Interviewer: The target is a hydrogenase maturation protease from sulfur-oxidizing symbionts.

Target sequence: MPPILLIGYGNLARGDDALGPLLLDRIRPWIKQQGLPVDLLQEHQLQAELIMDLRERDLVIFIDASVGINSAIDFRRVEPEDNSSFTTHAVSPGTLLKTCINLYAEAPADTYVLSIRGYDFSLGEALSQQAAENLVAAIEFLKKHLNKRITETTGKPA

Starting binder: GPGEILTVTVRVPVDDDDDDLDDDDIDEMIREIKDILEDMGLRGVKAEYRRRGGEIEITIIAESNNPDDPETLFNVYLLTYIIVAYYIRKARRR

Computed backbone of the complex, before any changes:
């Protein structure tokens, strides 16, 4: 199992909500060309069974669209979130992490969210121009971070 | 009381296509369910698989020192559900 997992999620049919899945589509050729130990999961929304994919990972990065940030991207550590039951609402990264800890007594060594600023989430819309620019910035950011992470763990440049 | 029997039945929806999981998938899934529930502290875990048109049904039977504990019952249900849902999703990706 690859030690690095990227989870890009969002509704492809709702404009800028496609940013997470689209990042995965754009970065996949580079990951394959570089032979990086990275697993990619594209999801419409986060569901509880994804906990099985979190196990035995060193690094997990959740990637989604956000309207709540003022920069092109935001990158922050996920904290375990205690506020949700499995049965009631859409699962957040914090809820997945907390549930993984509760059920398996383990967690990935590092868990982050990469949020990409979106603007138009209307049904049937293509990615907005500004969101497309932010997507490019997110791809560049993530490539640099993965290279740095792999260099630090192996001593070899990607 | 101590040595009591815990029973949990979990139903997971599947499409009308009954062939999402093959026999090897089912054996691997059942083994994983048993292993994790034993790691939780349950003893003598048995997991019975039944296939119905729109659902997979797993019945967990185990010995527990506190078989009526709501947290234990919920965790058994949730772990079983997660593992079954994971195997269904994995099979569809093939």
């Amino acid at each position: 199992m690859p030690p690095i997992l990227l989870i890009g999620y969002g509704n492809l049919a709702r404009g800028d909500d496609a940013l997470g899945p689209l990042l995965l589509d754009r970065i996949r050729p580079w990951i394959k060309q570089q032979g990086l130990p990275v697993d990619l999961l594209q999801e419409h929304q986060l569901q509880a069974e994804l906990i099985m994919d979190l196990r035995e990972r060193d690094l997990v990065i959740f990637i989604d669209a956000s309207v709540g940030i003022n920069s092109a991207i935001d990158f922050r550590r996920v904290e375990p979130e205690d506020n949700s039951s499995f049965t009631t609402h859409a699962v957040s990264p914090g809820t997945l992490l907390k549930t993984c800890i509760n059920l398996y007594a383990e967690a990935p060594a590092d868990t982050y969210v990469l949020s990409i600023r979106g603007y138009d989430f209307s049904l049937g819309e293509a990615l907005s121009q500004q969101a497309a620019e932010n997507l490019v910035a997110a791809i560049e950011f993530l490539k640099k971070h993965l290279n740095k992470r792999i260099t630090e763990t192996t001593g070899k440049p990607a | 009381g101590p040595g009591e029997i815990l029973t949990v039945t979990v139903r997971v929806p599947v499409d009308d296509d009954d062939d999402d999981l093959d026999d090897d998938d089912i054996d691997e899934m059942i083994r994983e369910i048993k292993d994790i529930l034993e790691d939780m502290g349950l003893r003598g875990v048995k997991a019975e698989y039944r296939r119905r048109g729109g659902e997979i049904e797993i019945t967990i039977i185990a010995e527990s020192n506190n078989p009526d504990d709501p947290e234990t019952l919920f965790n058994v249900y949730l772990l079983t559900y997660i593992i079954v849902a994971y195997y269904i999703r994995k099979a569809r990706r093939r």

Designer: Every structure and binding change here comes from a computed prediction, and none is measured.

Interviewer: What does L79I+I82L+A85D do to the binder? L79 touches target L103 and Y104, I82 meets target A48 and M52, and A85 lies against target E49.

Designer: It is expected to hurt, so the starting binder remains the working design. No reliable binding arrangement emerges. Aspartate may repel target E49, though the reshaped hydrophobic side chains could also matter.

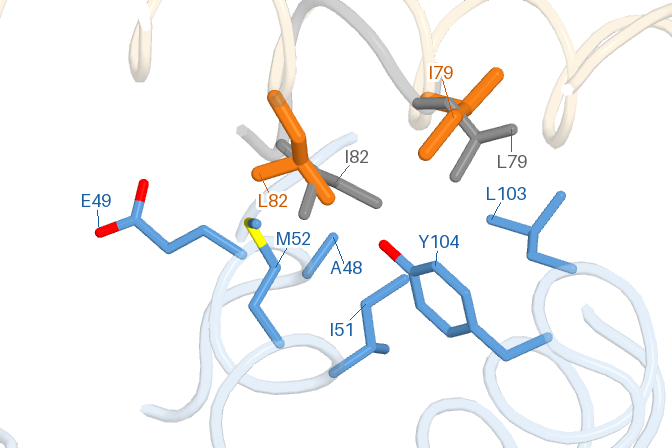
Binder mutations I82L and L79I with target A48, M52, L103 and Y104, showing old side chains in gray, new ones in orange and target residues in blue. The close-ups each come from a single predicted structure, whose polar contacts are dashed; the text follows the consensus of the predictions, so the two can differ.

Interviewer: And I36F+L79D+I82H? I36, on the binder's first helix, rests against target Y104, while L79 and I82 make those contacts from the second helix.

Designer: This too is expected to hurt, and its placement is uncertain. Charged or polar groups probably suit this largely nonpolar surface poorly.

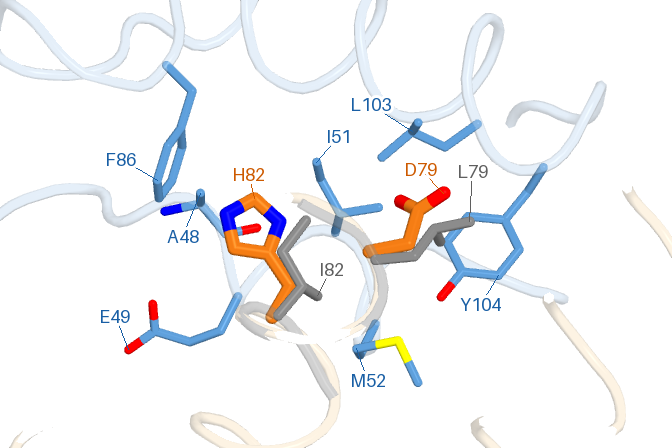
I82H and L79D, laid onto the earlier pose, with target A48, M52, L103 and Y104.

Interviewer: What about E32A+I36L+D39R? E32 grazes target M52 and R55, I36 touches target Y104, and D39 has no lasting partner.

Designer: These are expected to help, and they enter the working design. A32 sits clear, L36 reaches target M52, R55 and Y104, and R39 forms a salt bridge with target E106. Binder I82 gains target I51 and F86 but loses M52, and binder L79 leaves target Y104. Better fit and charge pairing may both contribute.

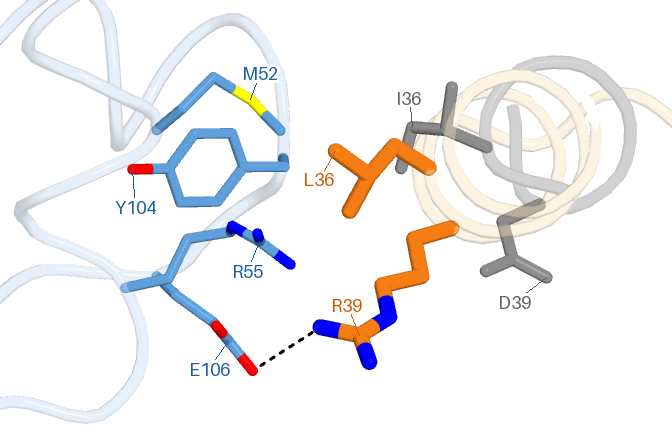
I36L and D39R with target M52, R55, Y104 and E106.

Interviewer: How does L78F+I82P+Y86R fare? L78 touches target F86 and L103, I82 sits among target A48, E49, I51 and F86, and binder Y86 covers target M52.

Designer: The combination is expected to hurt. The binder shifts, leaving F78 skimming target A48 and P82 against target E49. R86 pairs with target D53, but the salt bridge to target E106 goes, as do contacts with target L103. Proline, which lacks a backbone amide hydrogen, may distort the helix.

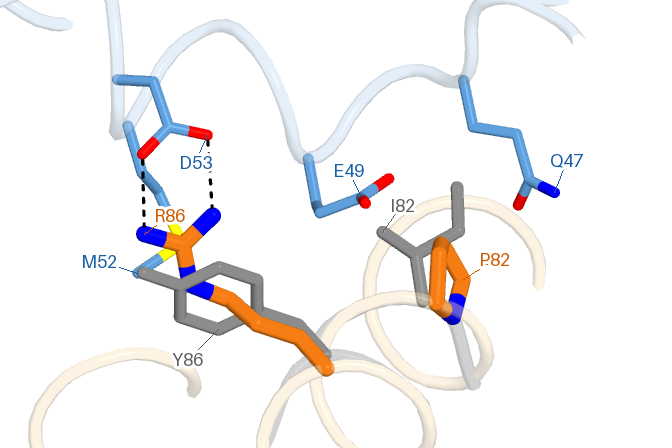
I82P and Y86R with target E49, M52 and D53, the old binder laid onto the new pose.

Interviewer: Take I30L+R39G+Y86R. I30 makes no regular target contact, R39 pairs with target E106, and Y86 lies on target M52.

Designer: I expect it to hurt badly. The model cannot place the binder with confidence. Losing a salt bridge and an aromatic contact together is a plausible cause.

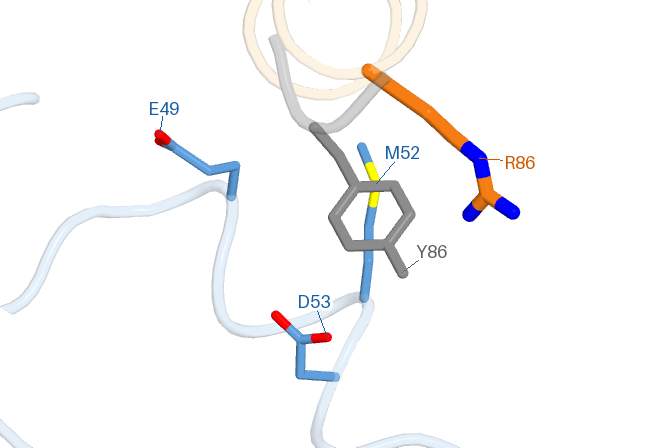
Y86R with target E49, M52 and D53.

Interviewer: What happens with I82G+I83V+Y86F+R93L? I82 occupies the patch around target A48, I83 and Y86 touch target M52, and R93 pairs with target E43.

Designer: It is expected to hurt greatly, with no dependable complex predicted. Removing the side chain at 82 and shortening its neighbor may hollow out the interface, but no single mutation can be blamed.

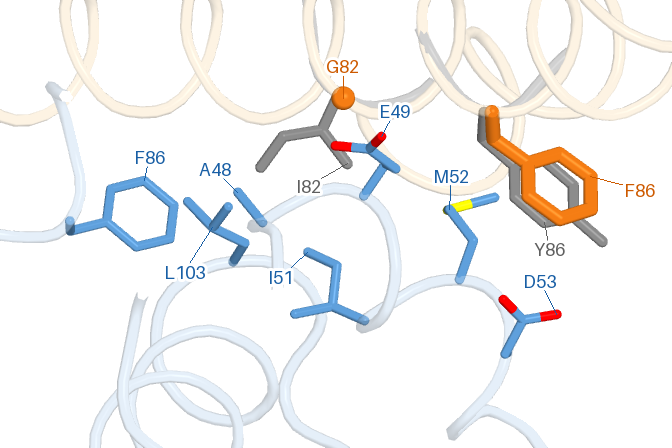
I82G and Y86F, laid onto the earlier pose, with target A48, I51, M52 and F86.

Interviewer: And L36E+L79F+Y86I? L36 touches target M52, R55 and Y104, L79 touches target L103, and Y86 meets target M52.

Designer: These are expected to hurt severely, and the binding position is unresolved. Possibly glutamate brings charge into a nonpolar contact, phenylalanine crowds position 79, or isoleucine cannot replace the tyrosine ring.

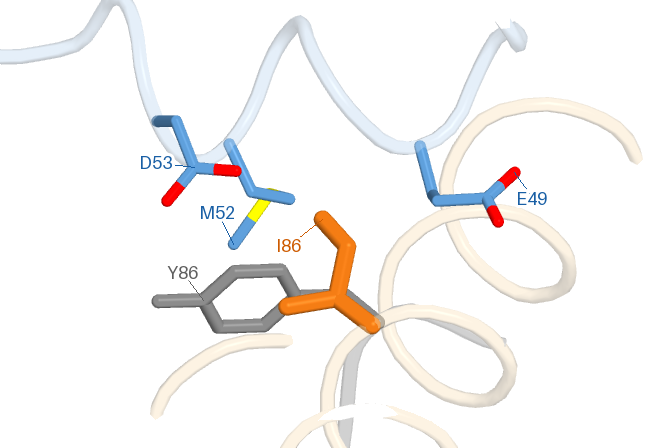
Y86I, laid onto the earlier pose, with target E49, M52 and D53.

Interviewer: Consider L78Y+I82K+R89I+R93Y. L78 and I82 both touch target F86, R89 pairs with target E43 and E49, and R93 with target E43.

Designer: The set is expected to hurt a great deal and yields no trustworthy arrangement. It removes positive charge facing acidic residues and adds it at a hydrophobic contact, and both seem poor matches.

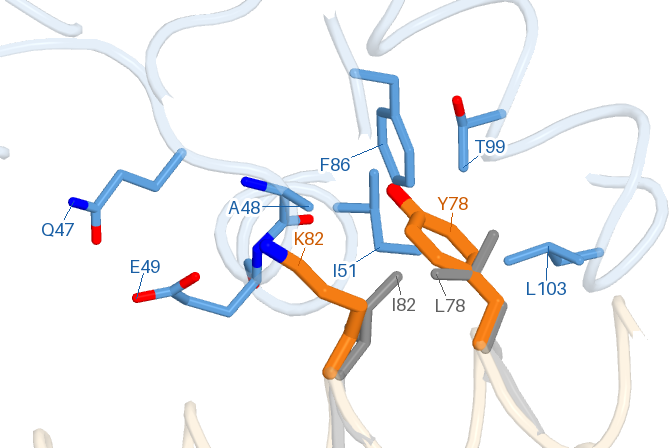
I82K and L78Y, laid onto the earlier pose, with target A48, I51, F86 and L103.

Interviewer: What of V10A+D35E+M40L+R93N? V10, in a strand, and D35 have no regular target partners. M40 touches target L103, and R93 pairs with target E43.

Designer: Together they are expected to help, and the working design takes them all. L40 keeps target L103, while A10, E35 and N93 stay out of regular contact. Binder I82 trades target F86 for M52, and binder R89 trades its salt bridge with target E49 for one with D53. The source of the gain is unclear, but the bridge from position 93 appears dispensable.

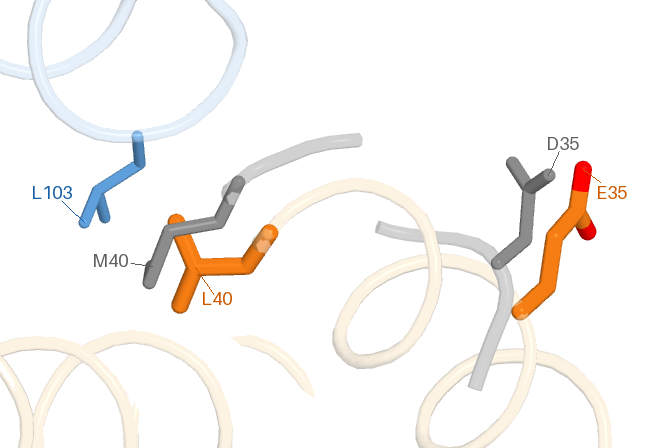
M40L and D35E with target L103.

Interviewer: How about L36F+F74L+R89Y? L36 touches target M52, R55 and Y104, F74 meets target F86, and R89 pairs with target E43 and D53.

Designer: That is expected to hurt sharply, with the binder's position left in doubt. Tyrosine cannot supply arginine's charge, and the size changes at 36 and 74 may add to the loss.

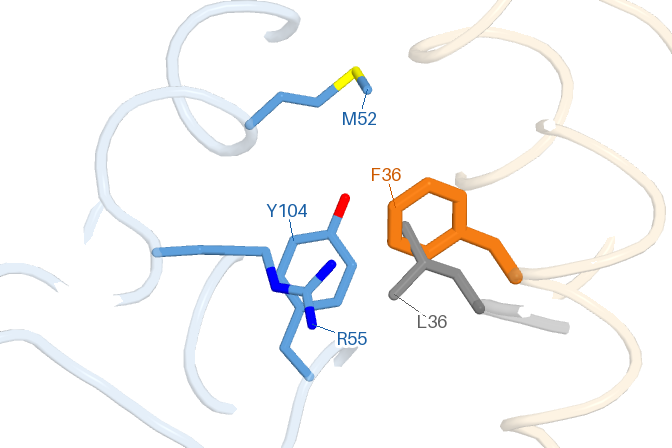
L36F with target M52, R55 and Y104.

Interviewer: What does I82Y do alone? The isoleucine nestles among target A48, E49, I51 and M52.

Designer: By itself it is expected to hurt heavily. No convincing complex forms in the model. The site probably needs a compact hydrophobic side chain and lacks room for a ring.

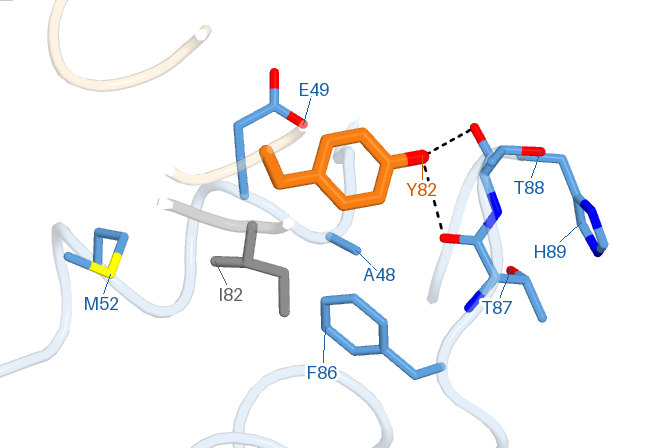
I82Y with target A48, E49, M52 and F86.

Interviewer: And L36Y+L40F+Y81M+A85P? L36 touches target M52, R55 and Y104. L40, Y81 and A85 meet target L103, T88 and E49, respectively.

Designer: They are expected to hurt considerably. Y36 keeps those partners and adds a hydrogen bond to target R55, but F40 and M81 lose contact and P85 only brushes target E49. Binder N75 leaves target L103, and binder I82 leaves target E49. The losses, perhaps with a proline kink, seem to outweigh the new bond.

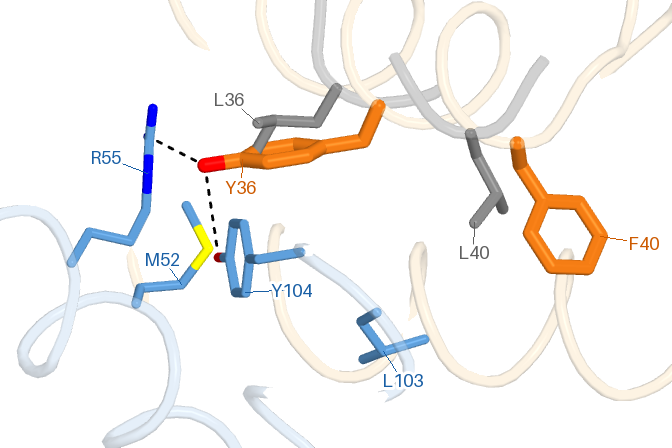
L36Y and L40F with target M52, R55, L103 and Y104.

Interviewer: What about R89F, replacing the arginine that pairs with target E43 and D53?

Designer: I expect that to hurt substantially, and the model finds no secure placement. This isolates position 89, suggesting that a nonpolar ring cannot stand in for a positive charge beside these carboxylates.

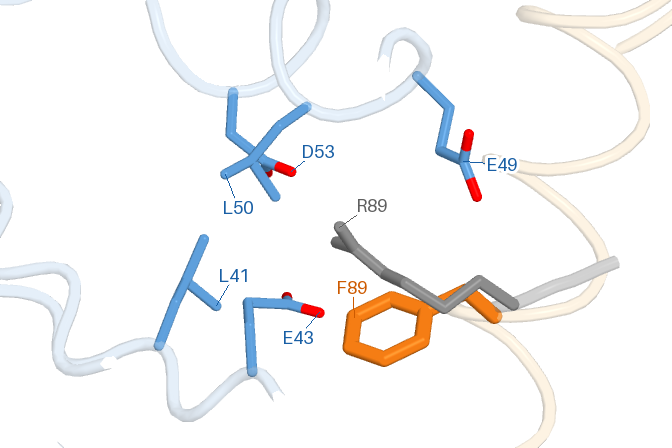
R89F with target E43, E49 and D53.

Interviewer: And L79G, where the leucine rests against target L103?

Designer: It is expected to help greatly, and joins the working design. G79 hardly reaches target L103, while binder L36 gains that contact and gives up target M52. Glycine usually destabilizes helices, but here removing bulk may let the binder settle better around target L103. That fits the losses with isoleucine, aspartate and phenylalanine here, although those came with other mutations.

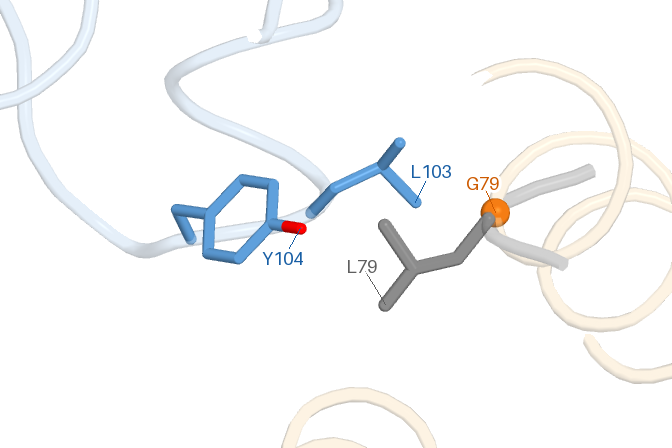
L79G with target L103 and Y104.

Interviewer: What does Y86V do, given that the tyrosine covers target M52?

Designer: This is expected to hurt a lot. Valine still touches target M52, and binder L78 gains target T99, but binder I82 loses target I51 and binder I83 loses target M52. The larger ring may help seat the neighboring residues.

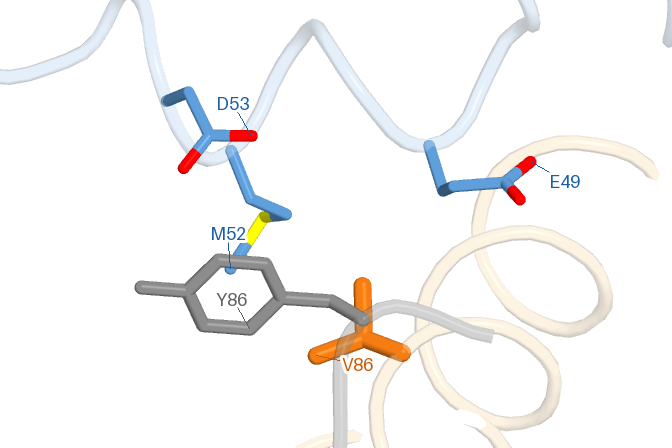
Y86V with target E49, M52 and D53.

Interviewer: How about I56V, at a binder strand position with no regular target contact?

Designer: It is expected to make little difference, so the working design keeps I56. Valine also stays away from the target, and the fold presumably tolerates one less carbon.

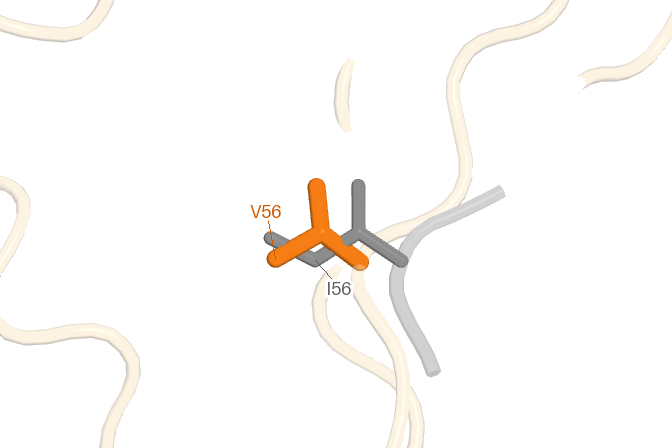
I56V, with no target residue near enough to draw.

Interviewer: And P2G+D15E+I83V+R89K? P2 and D15 are loop residues without target partners, I83 touches target M52, and R89 now pairs with target D53.

Designer: This group is expected to hurt. The loop positions stay uninvolved, V83 keeps target M52, and K89 pairs with target E43 instead. Binder R39 gains a hydrogen bond to the backbone of target Y104, but binder I82 loses target E49 and I51. Keeping similar chemistry may not preserve the fit, though the responsible mutation is unknown.

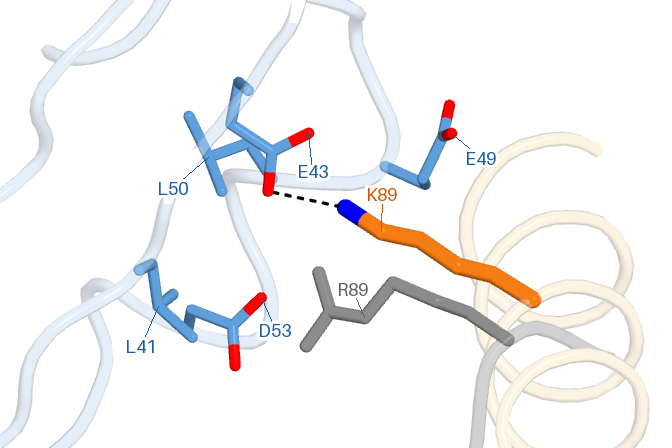
R89K with target E43, E49 and D53.

Interviewer: What about Y86R alone, replacing the ring against target M52?

Designer: It is expected to hurt markedly. R86 touches target M52 and pairs with target D53, while binder R89 switches from that aspartate to target E49. Binder I82 loses target M52, L78 gains target T99, and R39 swaps its packing against target Y104 for a backbone hydrogen bond. The new salt bridge may simply displace an existing one while sacrificing the ring's fit.

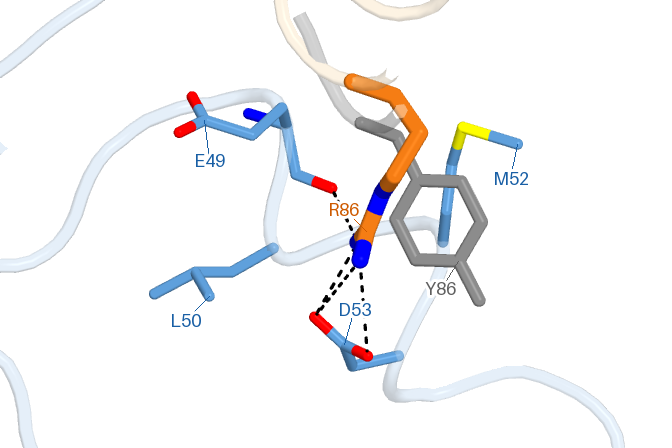
Y86R with target E49, M52 and D53.

Interviewer: Which design comes out best overall?

Designer: The one combining E32A+I36L+D39R, V10A+D35E+M40L+R93N and L79G. It has a confidently modelled interface and is predicted to bind far better than the starting binder.

Final sequence: GPGEILTVTARVPVDDDDDDLDDDDIDEMIRAIKELLERLGLRGVKAEYRRRGGEIEITIIAESNNPDDPETLFNVYLGTYIIVAYYIRKARNR

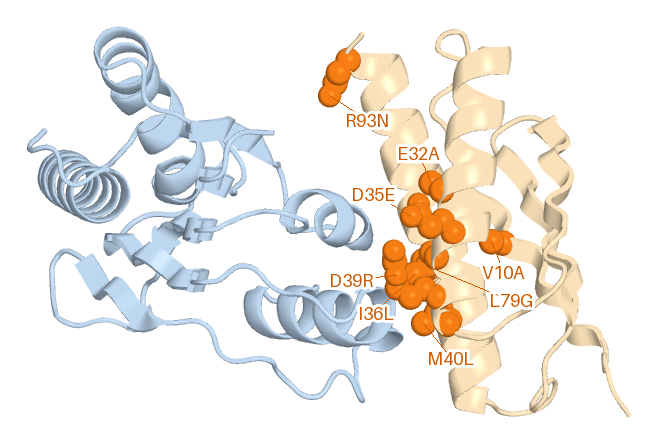
The whole final complex, with the target pale blue, the binder pale orange and side chains that differ from the start as orange spheres.

Interviewer: What does this target want from a binder?

Designer: The predictions favor a closely fitted, mostly hydrophobic face. Compact I82 sits among target A48, E49, I51 and M52, with I83 and aromatic Y86 against target M52 and small A85 beside target E49. Binder F74 and L78 cover target F86. Target L103 is surrounded by binder L36, L40, N75 and L78, with glycine favored at 79, apparently to leave room. Binder L36 and R39 meet target Y104, although R39 ends up near the like charge of target R55.

At the acidic patch, the predictions favor arginine at binder position 89, paired with target D53, while position 93 can do without its charge. They disfavor tyrosine at 82, valine or arginine at 86, phenylalanine at 89 and restoring leucine at 79. Less certainly, since these came in combinations, they argue against prolines in the second helix and charges at 36, 79 or 82.